Student: A valine sits in a loop of this target, just before a glycine, with acidic residues nearby along the chain. The protein is a copper chaperone from Actinomycetes, or possibly one domain of it.

The target sequence is MSETRLYTVTGMTCGHCEAAVRSELTEVVGIESVSVSAESGALTVDIAEGVDLADQTIYNAVDEAGYSAERVR

The starting nanobody is EVQLVESGGGLVQPGGSLRLSCAASGRTDDIVAMGWFRQAPGKGRELVASIRLRSGRTYYPDSVEGRFTISRDNAKRMVYLQMNSLRAEDTAVYYCAANVRVSTSRPTVYWGQGTQVTVSS

Modelled complex:
Amino acid sequence: MSETRLYTVTGMTCGHCEAAVRSELTEVVGIESVSVSAESGALTVDIAEGVDLADQTIYNAVDEAGYSAERVR
Amino acid sequence: EVQLVESGGGLVQPGGSLRLSCAASGRTDDIVAMGWFRQAPGKGRELVASIRLRSGRTYYPDSVEGRFTISRDNAKRMVYLQMNSLRAEDTAVYYCAANVRVSTSRPTVYWGQGTQVTVSS
Repeated sequence: MSETRLYTVTGMTCGHCEAAVRSELTEVVGIESVSVSAESGALTVDIAEGVDLADQTIYNAVDEAGYSAERVR
Repeated sequence: EVQLVESGGGLVQPGGSLRLSCAASGRTDDIVAMGWFRQAPGKGRELVASIRLRSGRTYYPDSVEGRFTISRDNAKRMVYLQMNSLRAEDTAVYYCAANVRVSTSRPTVYWGQGTQVTVSS
């Protein structure tokens, strides 16, 4: 069963921001789905079954896009 | 439609080195990143190295930083993991994995069969 995580992303102001975040996260090996909204700041990530992926990996990817993430649940 | 085949695992003494290889075949044009995971008994698959295929940017967790190096051969669609200064805690089955971009938000993750690495005196 895959794992779904929710993060809050700060610093996003437009649709281009969503594309940048999405692009960085889809290149994180083990991620199967990325849903991001600049309006709400919500980032939802689905992680492949059995994968133990550290939150720091997601934080690094969001930082590479130019923004900051914090895990909600 | 991507197949990944690992090789190079084996038994090695602490402090030793080992090089793992991963060959990608099939529809490889859409692979955006590749990496190595390891799984010890009773644990999940832990990411130990990844490389983004266009930029060449790499990532390592602290547990292997400075000891493991991921590299690629684009012409052969090969990815390698050089493991140095091996320790007993590095013992695990090592898996090659690839993210293939199918859509802008839903990559497909492909896995190899795994290759055993055992670090023991």

How do they meet?

Tutor: Every structure and binding effect here is a prediction, and nothing is measured. Numbering runs sequentially along each chain, without an antibody scheme. That valine is the target's Val29, and the binder's Phe37 and Asn99 rest against it. The binder's CDR2 faces the target's helical Glu24, Glu27 and Glu64, while CDR3 runs past Thr26 and along the strand from Glu32 to Val34. Each trial mutates the binder and is compared with the baseline, the best design so far.

Student: I only have budget for mutations that improve binding. Does R57I qualify?

Tutor: It doesn't; predicted binding is flat. In CDR2, Arg57 forms salt bridges with the target's Glu24 and Glu64, whereas isoleucine only grazes Glu64. The binder's Arg52 also loses its hydrogen bond to the Glu24 backbone, but its Tyr59 gains packing on the target's Thr57, which may compensate.

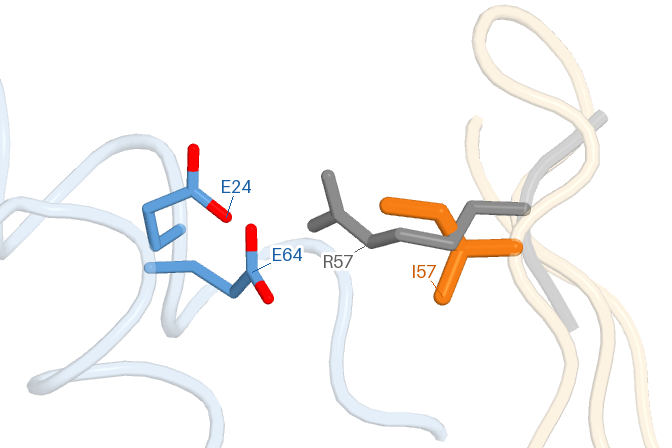
R57I beside the target's Glu24 and Glu64, with the old side chain gray, the new one orange and target residues blue. Dashes in these pictures mark polar contacts in a single prediction; the description keeps to bonds found in a majority of the models.

Student: How does R106M affect the favorability of binding?

Tutor: It is essentially unaffected in the prediction. Arg106 in CDR3 packs against the target's Ser33, and methionine just brushes Glu32 and Ser33. The positive charge seems dispensable, so far as another long side chain can stand in.

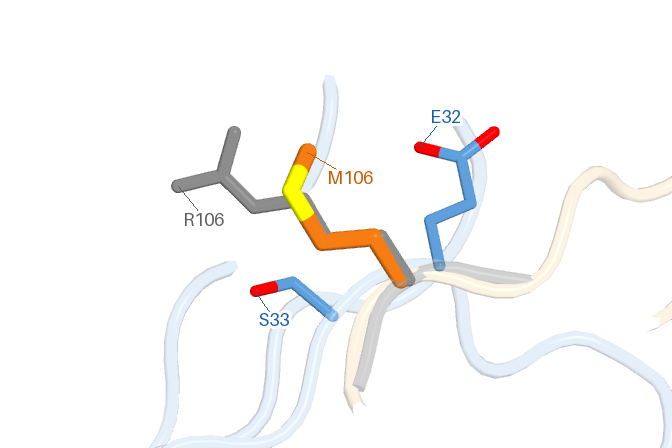
R106M near the target's Glu32 and Ser33.

Student: Do G35L, S105L and P107L together give a gain in affinity?

Tutor: No, predicted affinity falls sharply. In the baseline, Gly35 of CDR1 lies close to the target's Val29. In CDR3, Ser105 touches the target's Arg22 and pairs backbones with Val34, while Pro107 packs on Thr26 and Glu32. The variant has no reliable pose, so crowding is only a guess, and no single leucine can be blamed.

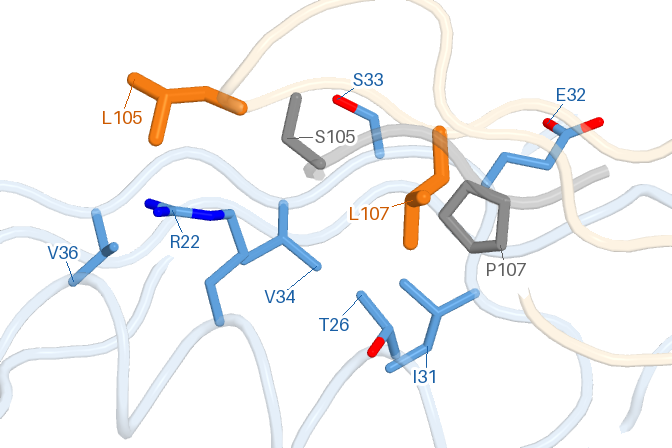
P107L and S105L with the target's Arg22, Thr26 and the stretch around Glu32 and Val34.

Student: Is V32L predicted to improve on the baseline?

Tutor: Yes, it is an improvement. Val32 in CDR1 packs against the target's Glu27, and leucine shifts that contact to Thr26. Its extra reach plausibly finds a better nonpolar partner in the threonine's methyl group. V32L joins the baseline.

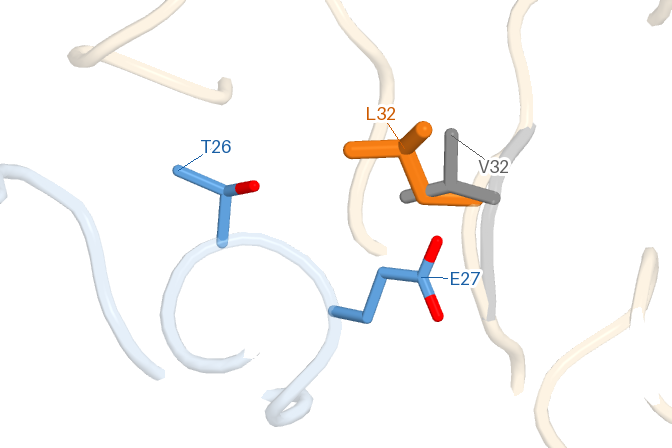
V32L beside the target's Thr26 and Glu27.

Student: Does S50D earn a place in my budget?

Tutor: It doesn't; predicted binding goes down. Ser50 in CDR2 lightly touches the target's Val29, and aspartate skims Val28 and Val29. A carboxylate next to nonpolar side chains probably gives up water without gaining a partner.

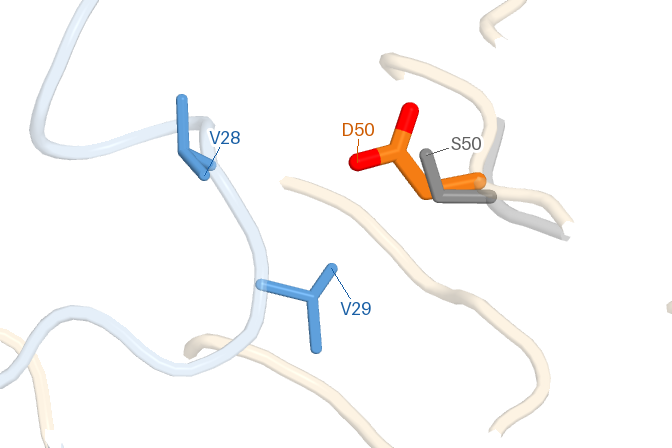
S50D near the target's Val28 and Val29.

Student: What does P107L alone do to the favorability of binding?

Tutor: It goes up in the model. Leucine keeps the proline's packing on the target's Thr26 and Glu32 and adds a backbone hydrogen bond with Glu32. Proline has no amide hydrogen to donate, so replacing it likely lets CDR3 pair better with that strand. The binder's Val109 also picks up the target's Ala48, while Ser105 loses touch with Arg22. P107L is carried forward.

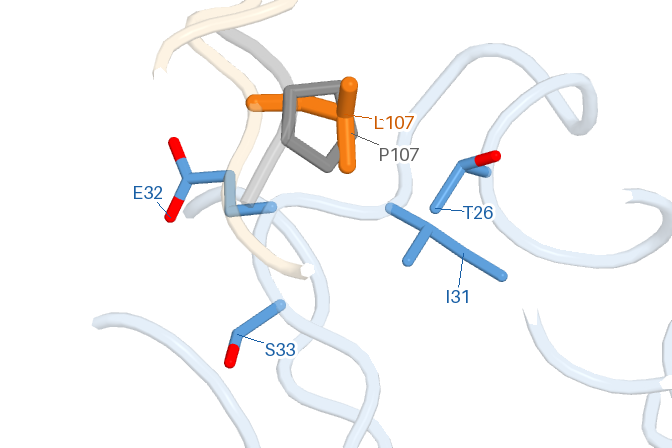
P107L with the target's Thr26, Ile31, Glu32 and Ser33.

Student: Is the combination of L32Y, S105V and V109W a gain in affinity?

Tutor: No, predicted affinity drops steeply. In the baseline, Leu32 lies against the target's Thr26 and Glu27, Ser105 pairs with its Val34 backbone, and Val109 in CDR3 packs on its Gly30 and Ala48. No dependable pose emerges for the variant. All three replacements are larger and may not fit, but their effects can't be separated.

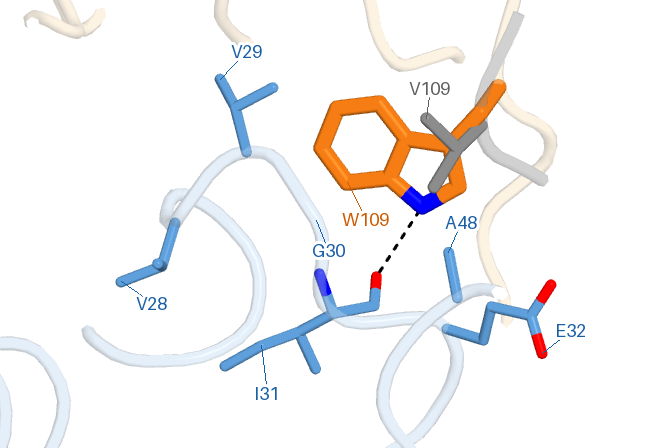
V109W with the target's Val28 through Glu32 and Ala48.

Student: Would R106G be an improvement on the baseline?

Tutor: No, it is predicted to be a large step backward. Arg106 now only grazes the target's Glu32 and Ser33, and glycine still grazes Glu32. The binder's Leu107 gains contact with the target's Ile31, and Leu32 loses Glu27. These small shifts don't explain the drop. Since methionine is tolerated, I infer that glycine makes CDR3 too flexible where it meets the strand.

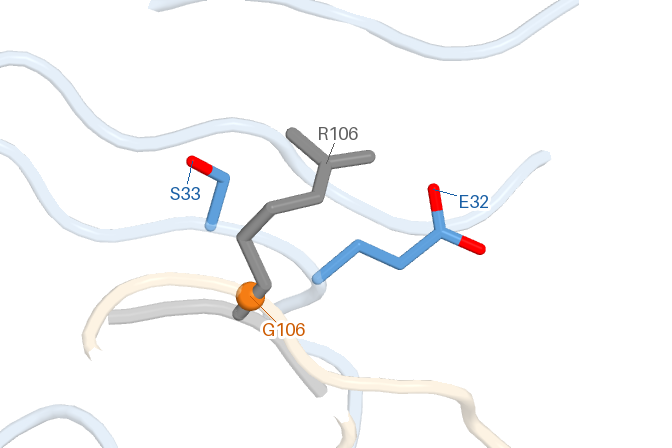
R106G near the target's Glu32 and Ser33.

Student: Do G35T, R101L and T104D together qualify as better binding?

Tutor: They don't; predicted binding is about level. Thr35 packs on the target's Val29, which glycine hardly reaches. In CDR3, Leu101 trades arginine's hydrogen bond to the target's Thr26 for packing, and Asp104 settles against Arg22, which threonine only brushes. The binder's Leu107 gains the target's Ile31, but Leu32 and Ala33 lose Glu27, and Arg52 loses its bond to the Glu24 backbone. Gains and losses may cancel.

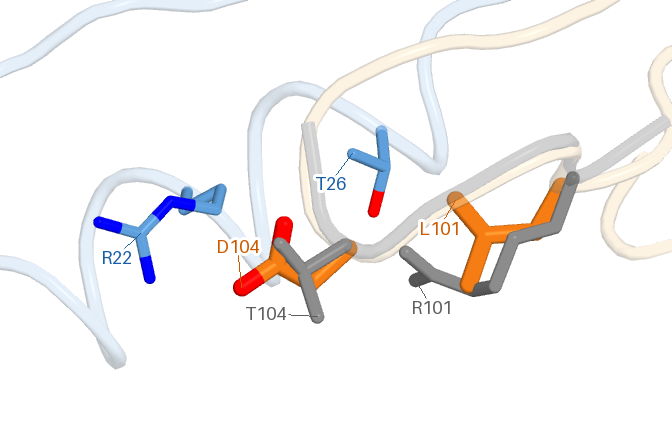
T104D and R101L beside the target's Arg22 and Thr26.

Student: How favorable is binding with A33W, R52K and R101Q?

Tutor: Far less favorable, by the prediction. In the baseline, Ala33 of CDR1 packs on the target's Glu27, Arg52 of CDR2 forms salt bridges with Glu24 and Glu27, and Arg101 hydrogen-bonds to Thr26. The variant finds no trustworthy pose. Tryptophan in an alanine's space is a suspect, though this trial doesn't isolate it.

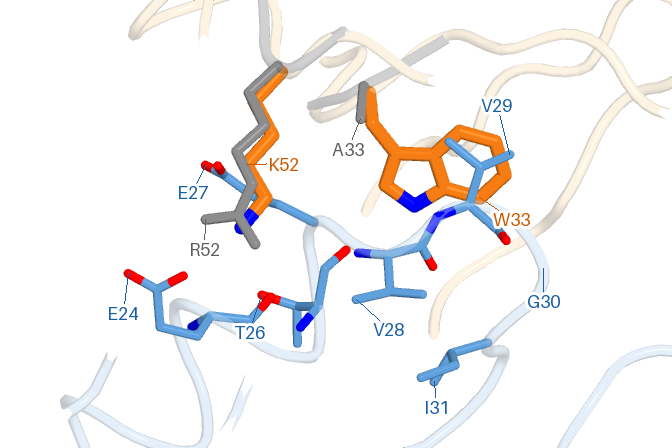
R52K and A33W laid onto the earlier design's pose, with the target's Glu24 and Thr26 through Ile31.

Student: Is V109A a gain-of-affinity mutation?

Tutor: No, it greatly reduces predicted affinity. Valine packs on the target's Gly30 and Ala48, while alanine holds no lasting contact. The binder's Asn99 also loses its hydrogen bonds to the backbone of the target's Gly30 and Ile31. Valine thus appears both to cover the loop and to steady its neighbors against it.

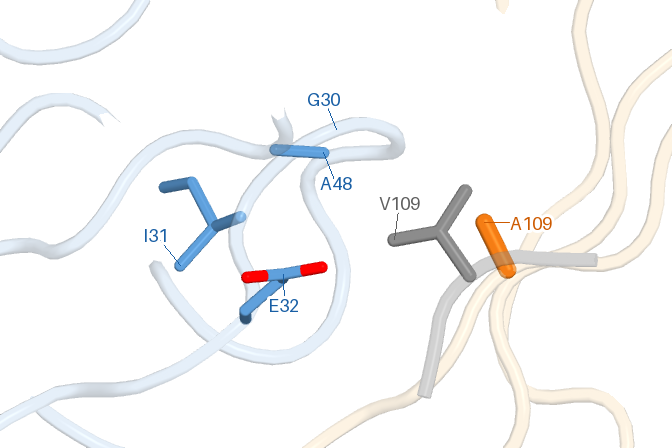
V109A with the target's Gly30, Ile31, Glu32 and Ala48.

Student: Do G35T, R52K and T108H together improve on the baseline?

Tutor: Yes, they are a predicted improvement, and all three are kept. Thr35 fills space against the target's Val29 that glycine leaves open. Lys52 retains the salt bridges to the target's Glu24 and Glu27, though not arginine's bond to the Glu24 backbone. Position 108 in CDR3 has no stable target contact with either side chain.

Elsewhere, the binder's Tyr59 gains packing on the target's Thr57 and Asn60, Leu32 loses Glu27, and Asn99 loses its bonds to the Val28 and Gly30 backbone. The credit belongs to the set, since none of these mutations is tested alone.

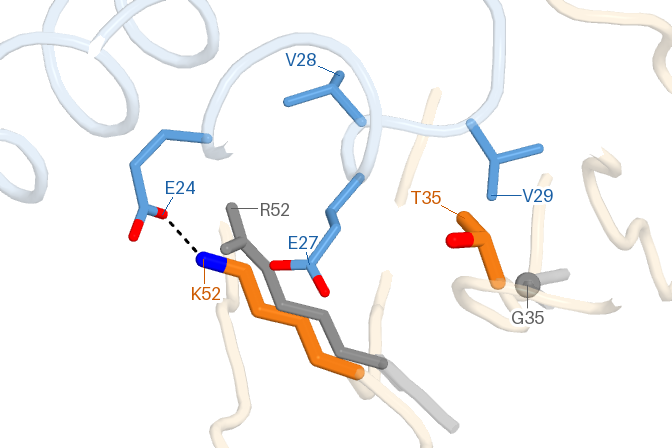
R52K and G35T with the target's Glu24, Glu27, Val28 and Val29.

Student: On the same budget, does T35L qualify?

Tutor: It doesn't; predicted binding falls a long way. Threonine sits against the target's Val29, and with leucine there is no convincing pose. The space apparently accepts glycine or threonine but nothing as long as leucine. That could also account for the earlier result with three leucines.

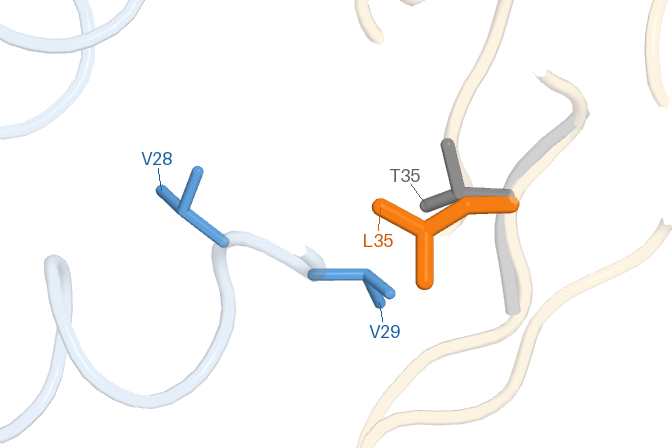
T35L laid onto the earlier design's pose, beside the target's Val28 and Val29.

Student: How does T104D by itself affect the favorability of binding?

Tutor: The computed effect is negligible. Thr104 now packs on the target's Arg22, while aspartate only skirts Arg22 and Thr26. Opposite charges are close, but no salt bridge appears, perhaps because water competes well at this edge.

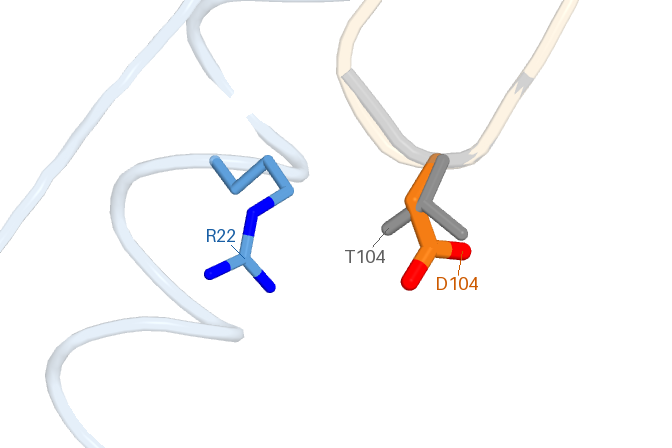
T104D beside the target's Arg22.

Student: Does S105W bring a gain in affinity?

Tutor: No, it lowers predicted affinity. Tryptophan keeps serine's backbone pairing with the target's Val34 and adds packing on Arg22, Val34, Ser35 and Val36. However, the binder's Lys52 loses its salt bridge to the target's Glu27. The large ring may nudge the whole binder, costing more than the added surface returns.

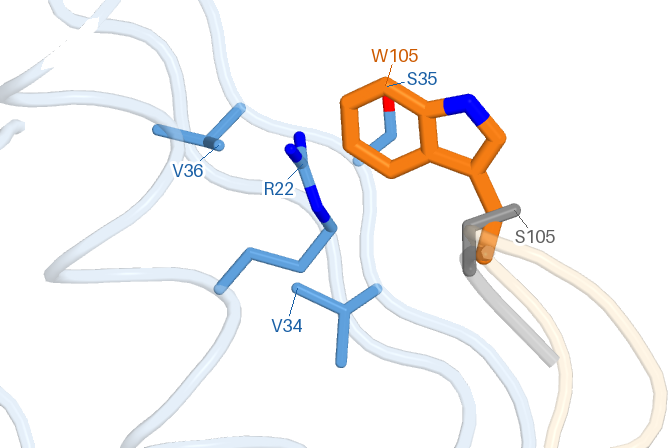
S105W with the target's Arg22, Val34, Ser35 and Val36.

Student: Is A33I an improvement on the baseline?

Tutor: No, the prediction is much worse. Ala33 lightly touches the target's Glu27 and Val29, and isoleucine leaves no credible pose. Together with the tryptophan variant, this suggests that the light contact reflects a narrow gap with little room to fill.

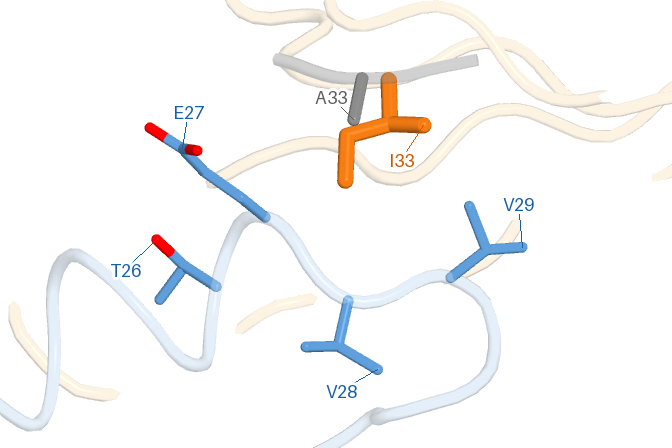
A33I with the target's Thr26 through Val29.

Student: Do L32Q, L107T and V109L together merit the budget?

Tutor: They don't; predicted binding goes down. Gln32 gives up leucine's packing on the target's Thr26 and only grazes Glu27. Thr107 keeps the Thr26 contact and the backbone pairing with the target's Glu32, loses packing on Glu32 and adds a hydrogen bond to the Ile31 backbone. Leu109 reaches the target's Val29 as well as Gly30, and the binder's Ser105 regains Arg22. Reduced nonpolar cover around Thr26 is a plausible cause, but no mutation is isolated.

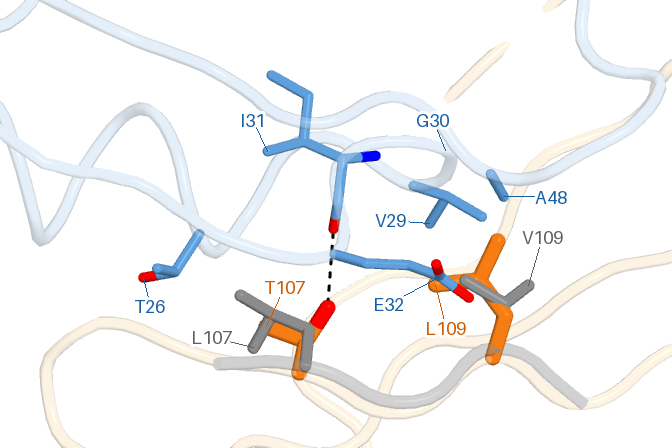
L107T and V109L with the target's Thr26, Val29 through Glu32, and Ala48.

Student: Which design comes out best overall?

Tutor: The one carrying V32L, G35T, R52K, P107L and T108H. It is predicted to bind far better than the starting nanobody, with a confidently modelled interface.

Its sequence is EVQLVESGGGLVQPGGSLRLSCAASGRTDDILAMTWFRQAPGKGRELVASIKLRSGRTYYPDSVEGRFTISRDNAKRMVYLQMNSLRAEDTAVYYCAANVRVSTSRLHVYWGQGTQVTVSS

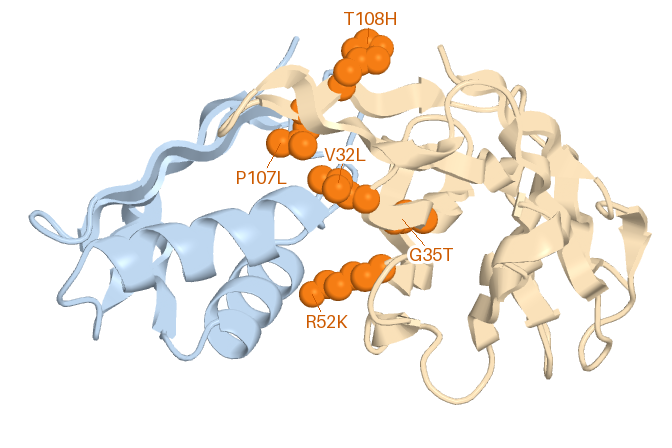
The whole final complex, with the target pale blue, the binder pale orange and side chains that differ from the start as orange spheres.

Student: So what does this target want from a binder?

Tutor: The predictions favor a snug fit around the target's Val29 and Gly30, supplied by the binder's compact Thr35, Phe37, Asn99 and Val109. They favor leucine at binder positions 32 and 107 against the target's Thr26, with backbone pairing from positions 105 and 107 to its Val34 and Glu32. A positive side chain at binder position 52 meets the target's Glu24 and Glu27, while the charges at 57 and 106 look optional. The binder's framework residues Phe37, Arg45, Leu47 and Trp111 hold the target loop from Gly50 to Leu53, though no trial tests them.

On the binder, the predictions argue against bulk at 33, leucine at 35, aspartate at 50, tryptophan at 105, glycine at 106 and alanine at 109. They favor modest side chains that fill the available space while preserving the backbone pairing and the salt bridges from position 52.